# Design review: a nanobody against a Bacillaceae thioredoxin

The starting design was a 126-residue nanobody, set against a thioredoxin from Bacillaceae. Every structure and outcome here reflects a computed view of the interface, and none was measured in a lab.

Target sequence: MIDLSKEDIARFISTEKTGLIYFYTPICGTCQMASKMLEVVAQLTPTIKIGKADLNYMPELAKQFEVISVPCLLIIKDGVIVEKVFAFHSVLFLQDKVNQHLL

Starting nanobody: QVQLQESGGGLVMTGGSLRLSCAVSGRTSSLSKMAWFRQAPGKEREFVSGMWLISGLTYSADSVKDRFTISRDKTKNTVYLQMNSLKPEDTAVYYCAAARPGRGILGFRPSLMDYWGQGTQVTVSS

This is the structural model for those sequences.
Amino acid sequence: MIDLSKEDIARFISTEKTGLIYFYTPICGTCQMASKMLEVVAQLTPTIKIGKADLNYMPELAKQFEVISVPCLLIIKDGVIVEKVFAFHSVLFLQDKVNQHLL
Amino acid sequence: QVQLQESGGGLVMTGGSLRLSCAVSGRTSSLSKMAWFRQAPGKEREFVSGMWLISGLTYSADSVKDRFTISRDKTKNTVYLQMNSLKPEDTAVYYCAAARPGRGILGFRPSLMDYWGQGTQVTVSS
């Protein structure tokens, strides 16, 4: 997964890109497992861009995009959030979400 | 509702600077985004620079990002576009636009903007 700055996120959504943005914080207990699941999804779907963002460096984006908790996965198609996922469940669950919206 | 009024346009020499203003009146607390667009004769309206109002995050089109800066003065309900190092290719009518919160819609497409100003002409002479 690629580390995203807030400027990277602004470019991604303003240029109508398609992909996944994963929000986390270092003190988030469940984010470690979520990150591991997403690394597997990244290897399984190399054509889909998956980036991660540490909300500690961009807390204002939580308000702007209504990221109410972490971990949070934004599924984005053509600059539009098509789903927000807060409960990751499994690699299979995440892969099904990617296939449903992006493939 | 919300009304937008641009000002600050005019004639300027190549390499010069202008600062455009967009005065916002009405129910400004209901806005989530504001942006500047421009339209040159015979061309489609294009995105120039935008701001997500809650976060203060900004984004400018690549063609202008090192020359143009969007900013906001909340106390005056005014959004600005500082345009430096102007080129003849920057000649256009410049429009201020604003949008209410929209579920899932993040960017600055013209079709996503709810309110538009009437425009201000910027002419850059060589």

Numbering runs sequentially along each chain, not by an antibody scheme, and all swaps were in the binder.

The binder's CDR2 loop lay across a helical face of the target. Its Trp52, Leu57 and Tyr59 gathered around the target's Ala10, while its Ile54 and Ser55 hydrogen-bonded to the target's Gln64. In CDR3, Gly104 paired with the backbone of the target's Ile81 strand, Leu106 sat in a hydrophobic patch, and Arg109 formed a salt bridge with the target's Glu16. The framework brought both an opposite charge, Asp62, and a like charge, Lys65, near the target's Arg11. This was the first working design.

## Step 1: Ser32→Phe and Leu57→Ala

Ser32 in CDR1 grazed the target's Gln64, and Leu57 in CDR2 rested on its Lys6 and Ala10. Predicted affinity for the pair was severely compromised, and no reliable pose emerged. Alanine may have left a hydrophobic gap, or phenylalanine may have crowded a polar edge.

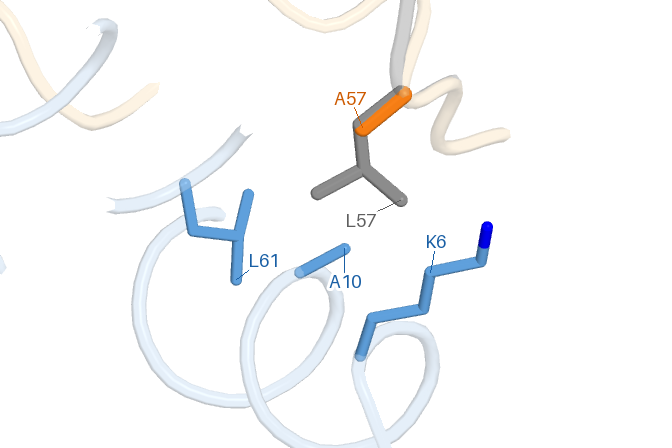
Leu57→Ala laid onto the earlier design's pose near Lys6, Ala10 and Leu61, with the old side chain gray, the new one orange and target residues blue. Dashes in these pictures mark polar contacts in a single prediction; some don't hold up in repeat predictions, and the text doesn't count them.

## Step 2: Ser55→Tyr

Ser55 in CDR2 lay against the target's Glu60 and Gln64, hydrogen-bonding to Gln64 through both backbone and side chain. Following this swap, the binder was expected to bind far less tightly. It could not be placed with confidence, probably because a large ring did not fit so close to the helix.

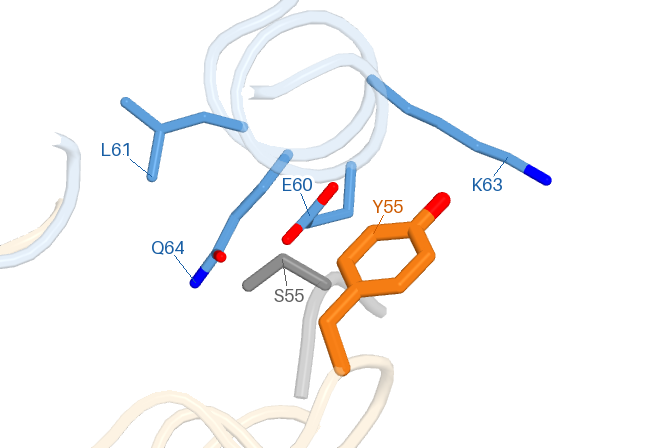
Ser55→Tyr beside the target's Glu60, Leu61, Lys63 and Gln64.

## Step 3: Gly104→Leu and Arg109→Gly

In CDR3, Gly104 made a backbone hydrogen bond with the target's Ile81, while Arg109 bound its Glu16 and the backbone of its Asp78. Applied to the working design, these swaps strongly disfavored predicted binding, leaving the pose uncertain. Losing the salt bridge or straining the backbone pairing could each have been responsible.

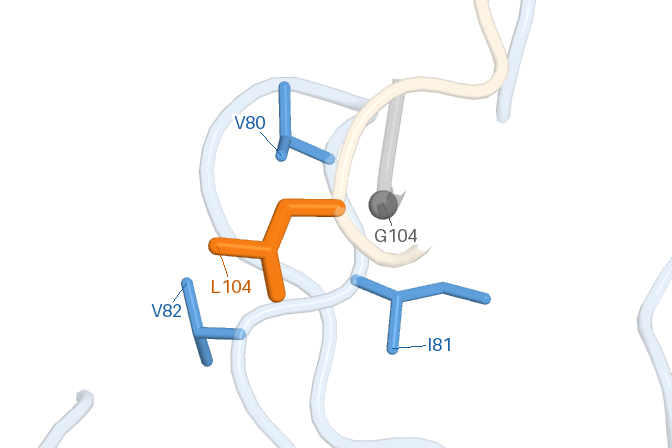
Gly104→Leu beside the target's Val80, Ile81 and Val82.

## Step 4: Trp52→Asn

Trp52 in CDR2 spanned the target's Ala10, Ile13 and Gln64. The predicted outcome was a large loss of affinity, with no dependable pose. A small polar amide presumably could not replace the broad ring that bridged these helical residues.

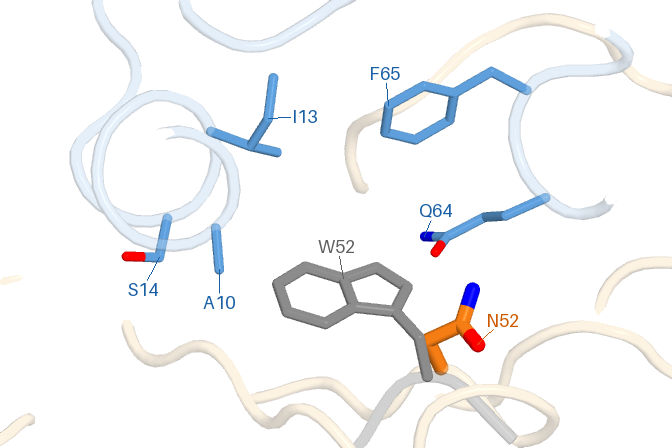
Trp52→Asn among the target's Ala10, Ile13, Ser14, Gln64 and Phe65.

## Step 5: Ser32→Gln and Trp52→Ile

Ser32 only brushed the target's Gln64, whereas Trp52 pressed on it and on Ala10 and Ile13. All told, this variant was modelled to bind much more weakly, and its placement was unresolved. Hydrophobicity alone may not substitute for tryptophan's size, though Gln32 could have contributed.

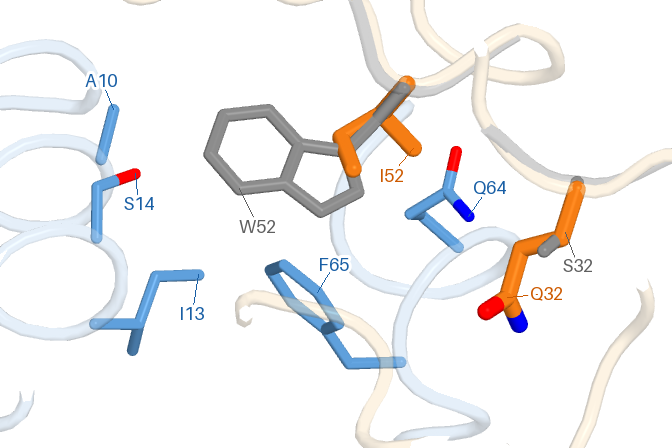
Trp52→Ile and Ser32→Gln laid onto the earlier design's pose near the target's Ala10, Ile13 and Gln64.

## Step 6: Leu57→Ile and Gly107→Lys

Leu57 covered the target's Lys6 and Ala10, and Gly107 in CDR3 skimmed its Ile13 and Gly79. Predicted affinity fell sharply, and no credible complex formed. Either the shifted branch point at 57 or a long, charged side chain at 107 might have spoiled the fit.

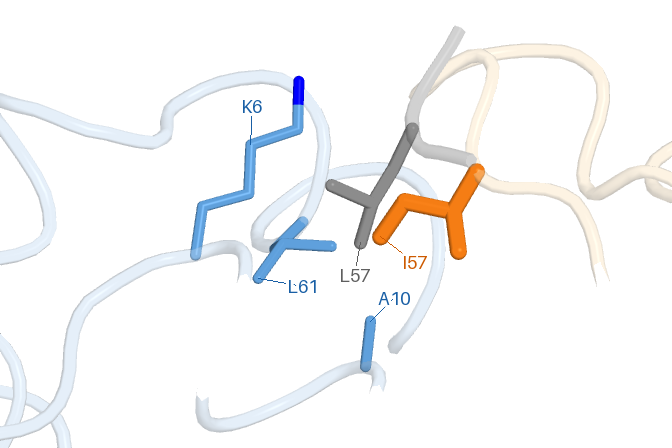
Leu57→Ile beside the target's Lys6, Ala10 and Leu61.

## Step 7: Leu53→His and Leu57→Val

Both leucines were in CDR2, Leu53 at the fringe of the target's Gln64 and Leu57 on its Lys6 and Ala10. After these swaps, the binder was expected to hold the target much less tightly, and it had no settled pose. Valine may have lacked leucine's reach, but the histidine's effect could not be separated.

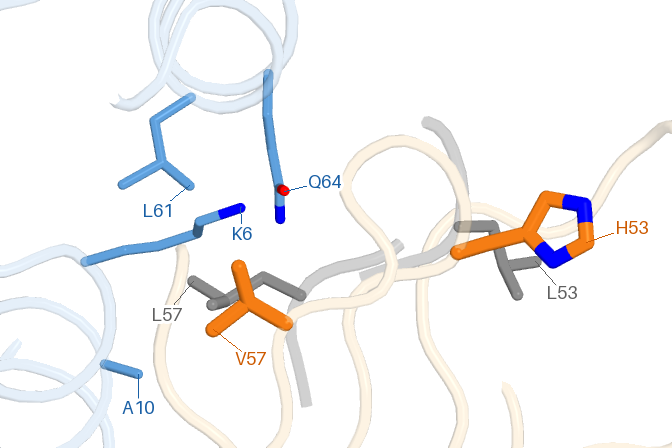
Leu57→Val and Leu53→His near the target's Lys6, Ala10, Leu61 and Gln64.

## Step 8: Ser32→Asp

Ser32 in CDR1 made only glancing contact with the target's Gln64. Applied to the working design, this swap favored predicted binding and was carried forward. Asp32 hydrogen-bonded to Gln64, and the binder's Tyr59 gained a hydrogen bond to the target's Arg11. A short carboxylate probably suited the glutamine's amide, reaching slightly farther than serine with little added bulk.

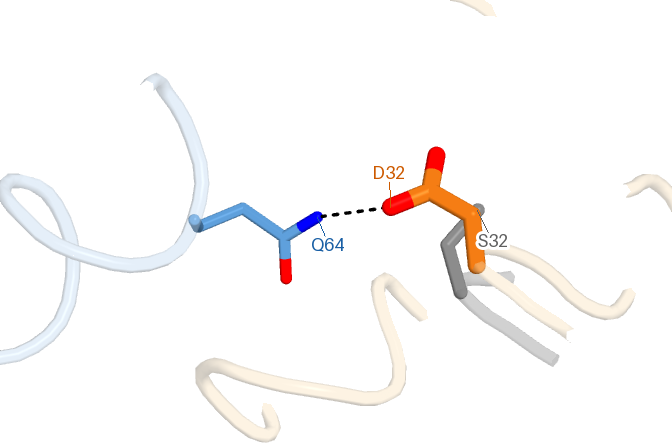
Ser32→Asp beside the target's Gln64.

## Step 9: Leu57→Phe and Arg103→Val

Leu57 now lay on the target's Leu61 as well as Lys6 and Ala10, while Arg103 in CDR3 grazed its Val80. The prediction was a steep loss of affinity, without a trustworthy pose. The rigid ring may have overfilled leucine's space, although losing the arginine could also have mattered.

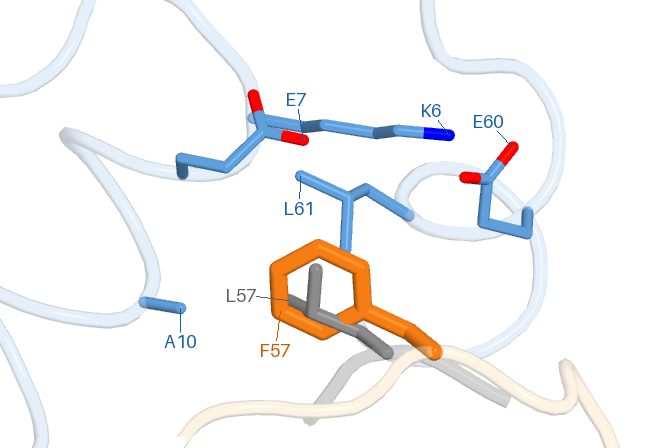
Leu57→Phe among the target's Lys6, Glu7, Ala10, Glu60 and Leu61.

## Step 10: Gly107→Leu

Gly107 in CDR3 lightly touched the target's Ile13 and Gly79. Overall, the variant was computed to bind far more weakly and could not be positioned reliably. Taken with the earlier lysine, this suggested that the loop had no room for a bulky side chain here, or needed glycine's backbone freedom.

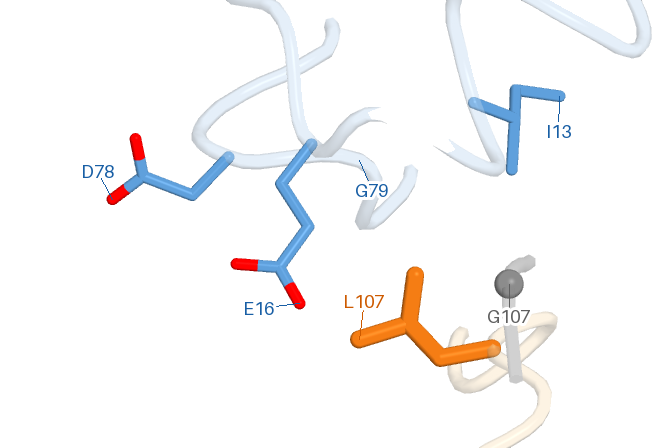
Gly107→Leu near the target's Ile13, Glu16, Asp78 and Gly79.

## Step 11: Ile54→Val and Phe108→Leu

Ile54 in CDR2 leaned on the target's Lys63 and Gln64, with a backbone hydrogen bond to the latter. Phe108 in CDR3 just reached the target's Ser14. Predicted affinity was heavily compromised, and the pose was indeterminate. Trimming Ile54, the more engaged residue, was a plausible but unproven cause.

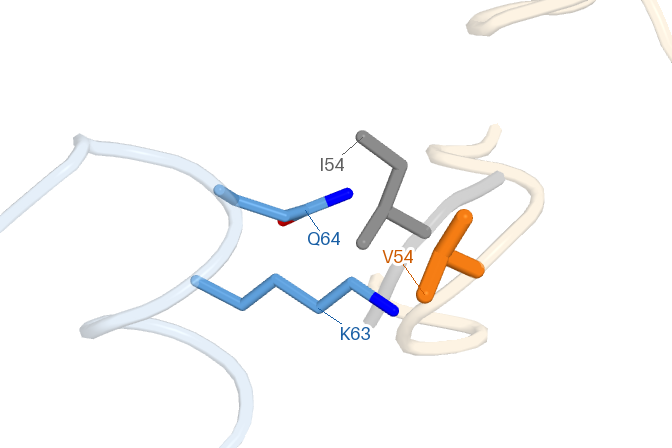
Ile54→Val beside the target's Lys63 and Gln64.

## Step 12: Gly102→Leu and Ile105→Val

In CDR3, Gly102 had no lasting target contact, and Ile105 rested on the target's Val80. Following these swaps, the binder was expected to bind more tightly, and both entered the working design. Leu102 made no steady contact, Val105 only brushed Val80, and the binder's Leu106 lost a backbone hydrogen bond to the target's Gly79. The contacts therefore did not explain the gain, which may have come from the loop's own conformation.

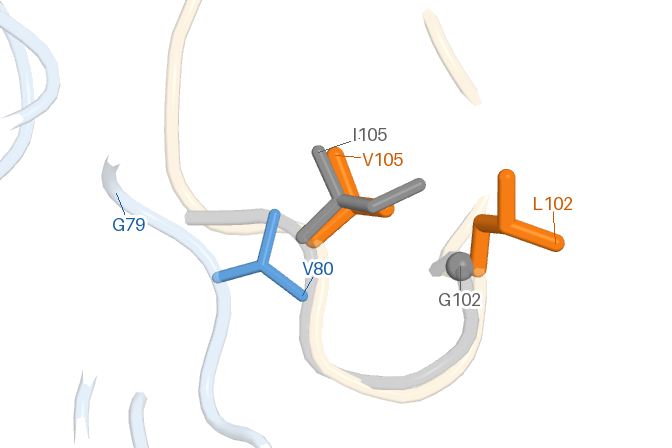
Ile105→Val and Gly102→Leu near the target's Gly79 and Val80.

## Step 13: Ser55→Thr

Ser55 still sat against the target's Glu60 and hydrogen-bonded to its Gln64. In the working design, this swap strongly disfavored modelled binding, and no convincing pose remained. Threonine kept the hydroxyl but added a methyl branch, so the likely problem, as with tyrosine, was space.

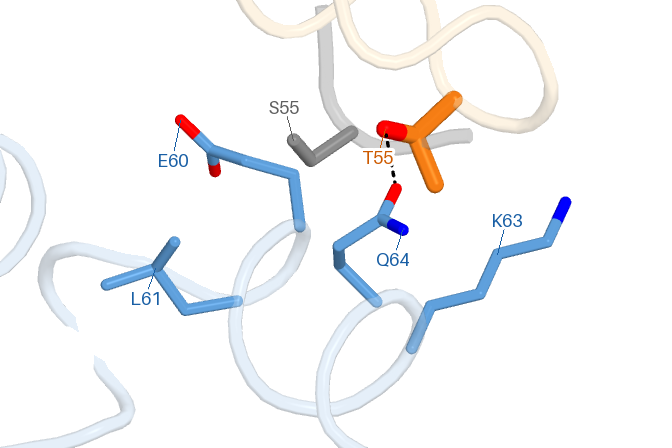
Ser55→Thr beside the target's Glu60, Leu61, Lys63 and Gln64.

## Step 14: Leu57→Ile

Leu57 contacted the target's Lys6, Ala10 and Leu61. The computed result was a large loss of affinity. Ile57 kept Lys6 and Leu61 but lost Ala10, and the binder's Tyr59 lost its hydrogen bond to the target's Arg11. Because the two side chains are isomers, this pointed to leucine's particular shape, consistent with the earlier replacements here.

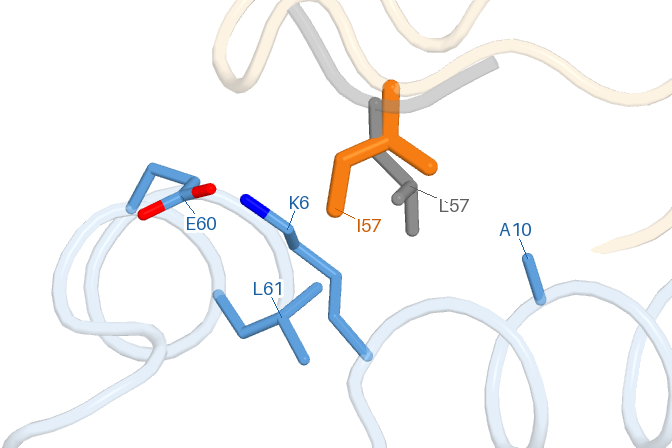
Leu57→Ile among the target's Lys6, Ala10, Glu60 and Leu61.

## Step 15: Leu57→Arg and Tyr59→Arg

In CDR2, Leu57 lay on the target's Lys6, Ala10 and Leu61, while Tyr59 covered its Ala10, Arg11 and Ser14 and hydrogen-bonded to Arg11. All told, the variant was predicted to bind much more weakly, with no clear pose. The arginines probably disrupted packing and brought unwelcome positive charge toward Lys6 and Arg11.

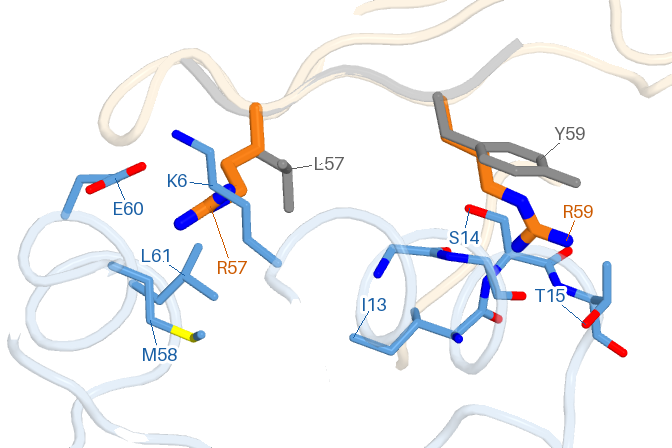
Leu57→Arg and Tyr59→Arg laid onto the earlier design's pose near the target's Lys6, Ala10, Arg11, Ser14 and Leu61.

## Step 16: Leu106→Ile and Asp114→Asn

In CDR3, Leu106 nestled against the target's Ile13, Phe65 and Ile81, and Asp114 had no stable target contact. Expected affinity dropped greatly. Ile106 kept the same partners and Asn114 stayed clear, but the binder's Tyr59 lost its bond to the target's Arg11. These contacts hardly explained so large a loss, and neither swap could be singled out.

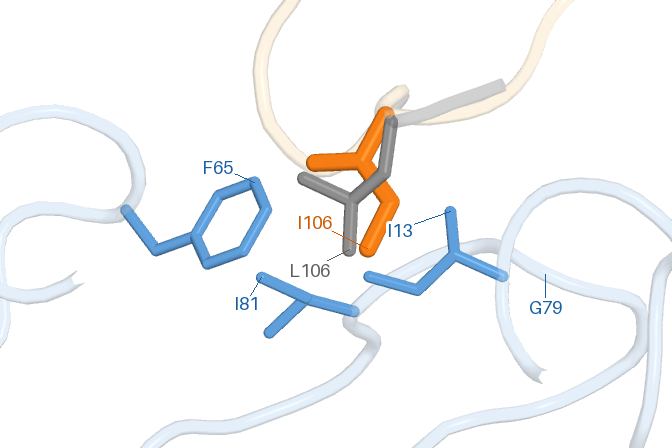
Leu106→Ile among the target's Ile13, Phe65, Gly79 and Ile81.

## Step 17: Ser55→Ala and Phe108→Leu

Ser55 met the target's Glu60 and bonded twice to its Gln64, while Phe108 grazed its Ser14. Following these swaps, the binder was predicted to bind more tightly, and both were kept. Ala55 gave up the side-chain hydrogen bond, retained the backbone one and added contact with the target's Leu61. Leu108 still only grazed Ser14. The binder's Trp52 now reached Ser14, and its Leu106 packed against the target's Gly79 and regained their backbone bond. Small size at 55 seemed to matter more than a hydroxyl, though neither swap was tested alone.

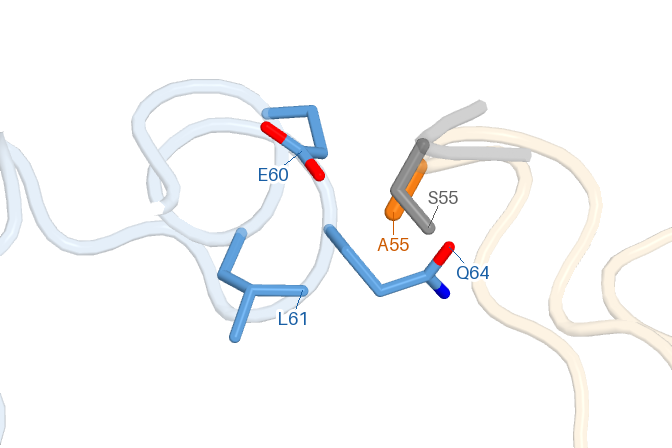
Ser55→Ala beside the target's Glu60, Leu61 and Gln64.

## What this target wants

The best design carried Ser32→Asp, Ser55→Ala, Gly102→Leu, Ile105→Val and Phe108→Leu. Its modelled interface was confident, and its predicted binding was far better than the starting design's.

Final nanobody: QVQLQESGGGLVMTGGSLRLSCAVSGRTSSLDKMAWFRQAPGKEREFVSGMWLIAGLTYSADSVKDRFTISRDKTKNTVYLQMNSLKPEDTAVYYCAAARPLRGVLGLRPSLMDYWGQGTQVTVSS

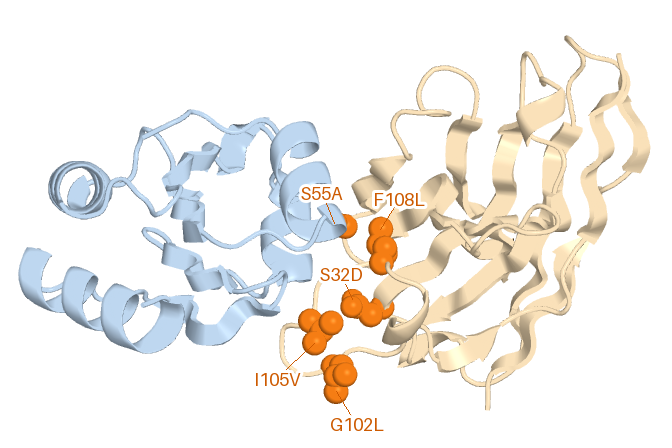
The whole final complex, with the target pale blue, the binder pale orange and side chains that differ from the start as orange spheres.

On the target's helical face, the predictions favored a close fit from the binder: a broad Trp52 over Ala10 and Ile13, Leu57 among Lys6, Ala10 and Leu61, and Tyr59 bonded to Arg11. The target's Gln64 served as a polar anchor, taking hydrogen bonds from the binder's Asp32 and the backbones of Ile54 and a small residue at 55.

In CDR3, the favored design kept Leu106 in the target's Ile13, Phe65 and Ile81 patch, and paired the backbones of Gly104 and Leu106 with the target's Ile81 and Gly79. Salt bridges joined the binder's Arg109 and Asp62 to the target's Glu16 and Arg11, respectively. Support for binder positions 54, 59, 104, 106 and 109 came only from contacts and paired swaps, and Asp62 was never varied.

The predictions argued most directly against bulk or branching at binder position 55, a large side chain at 107, a small polar residue at 52, and even isoleucine in place of Leu57.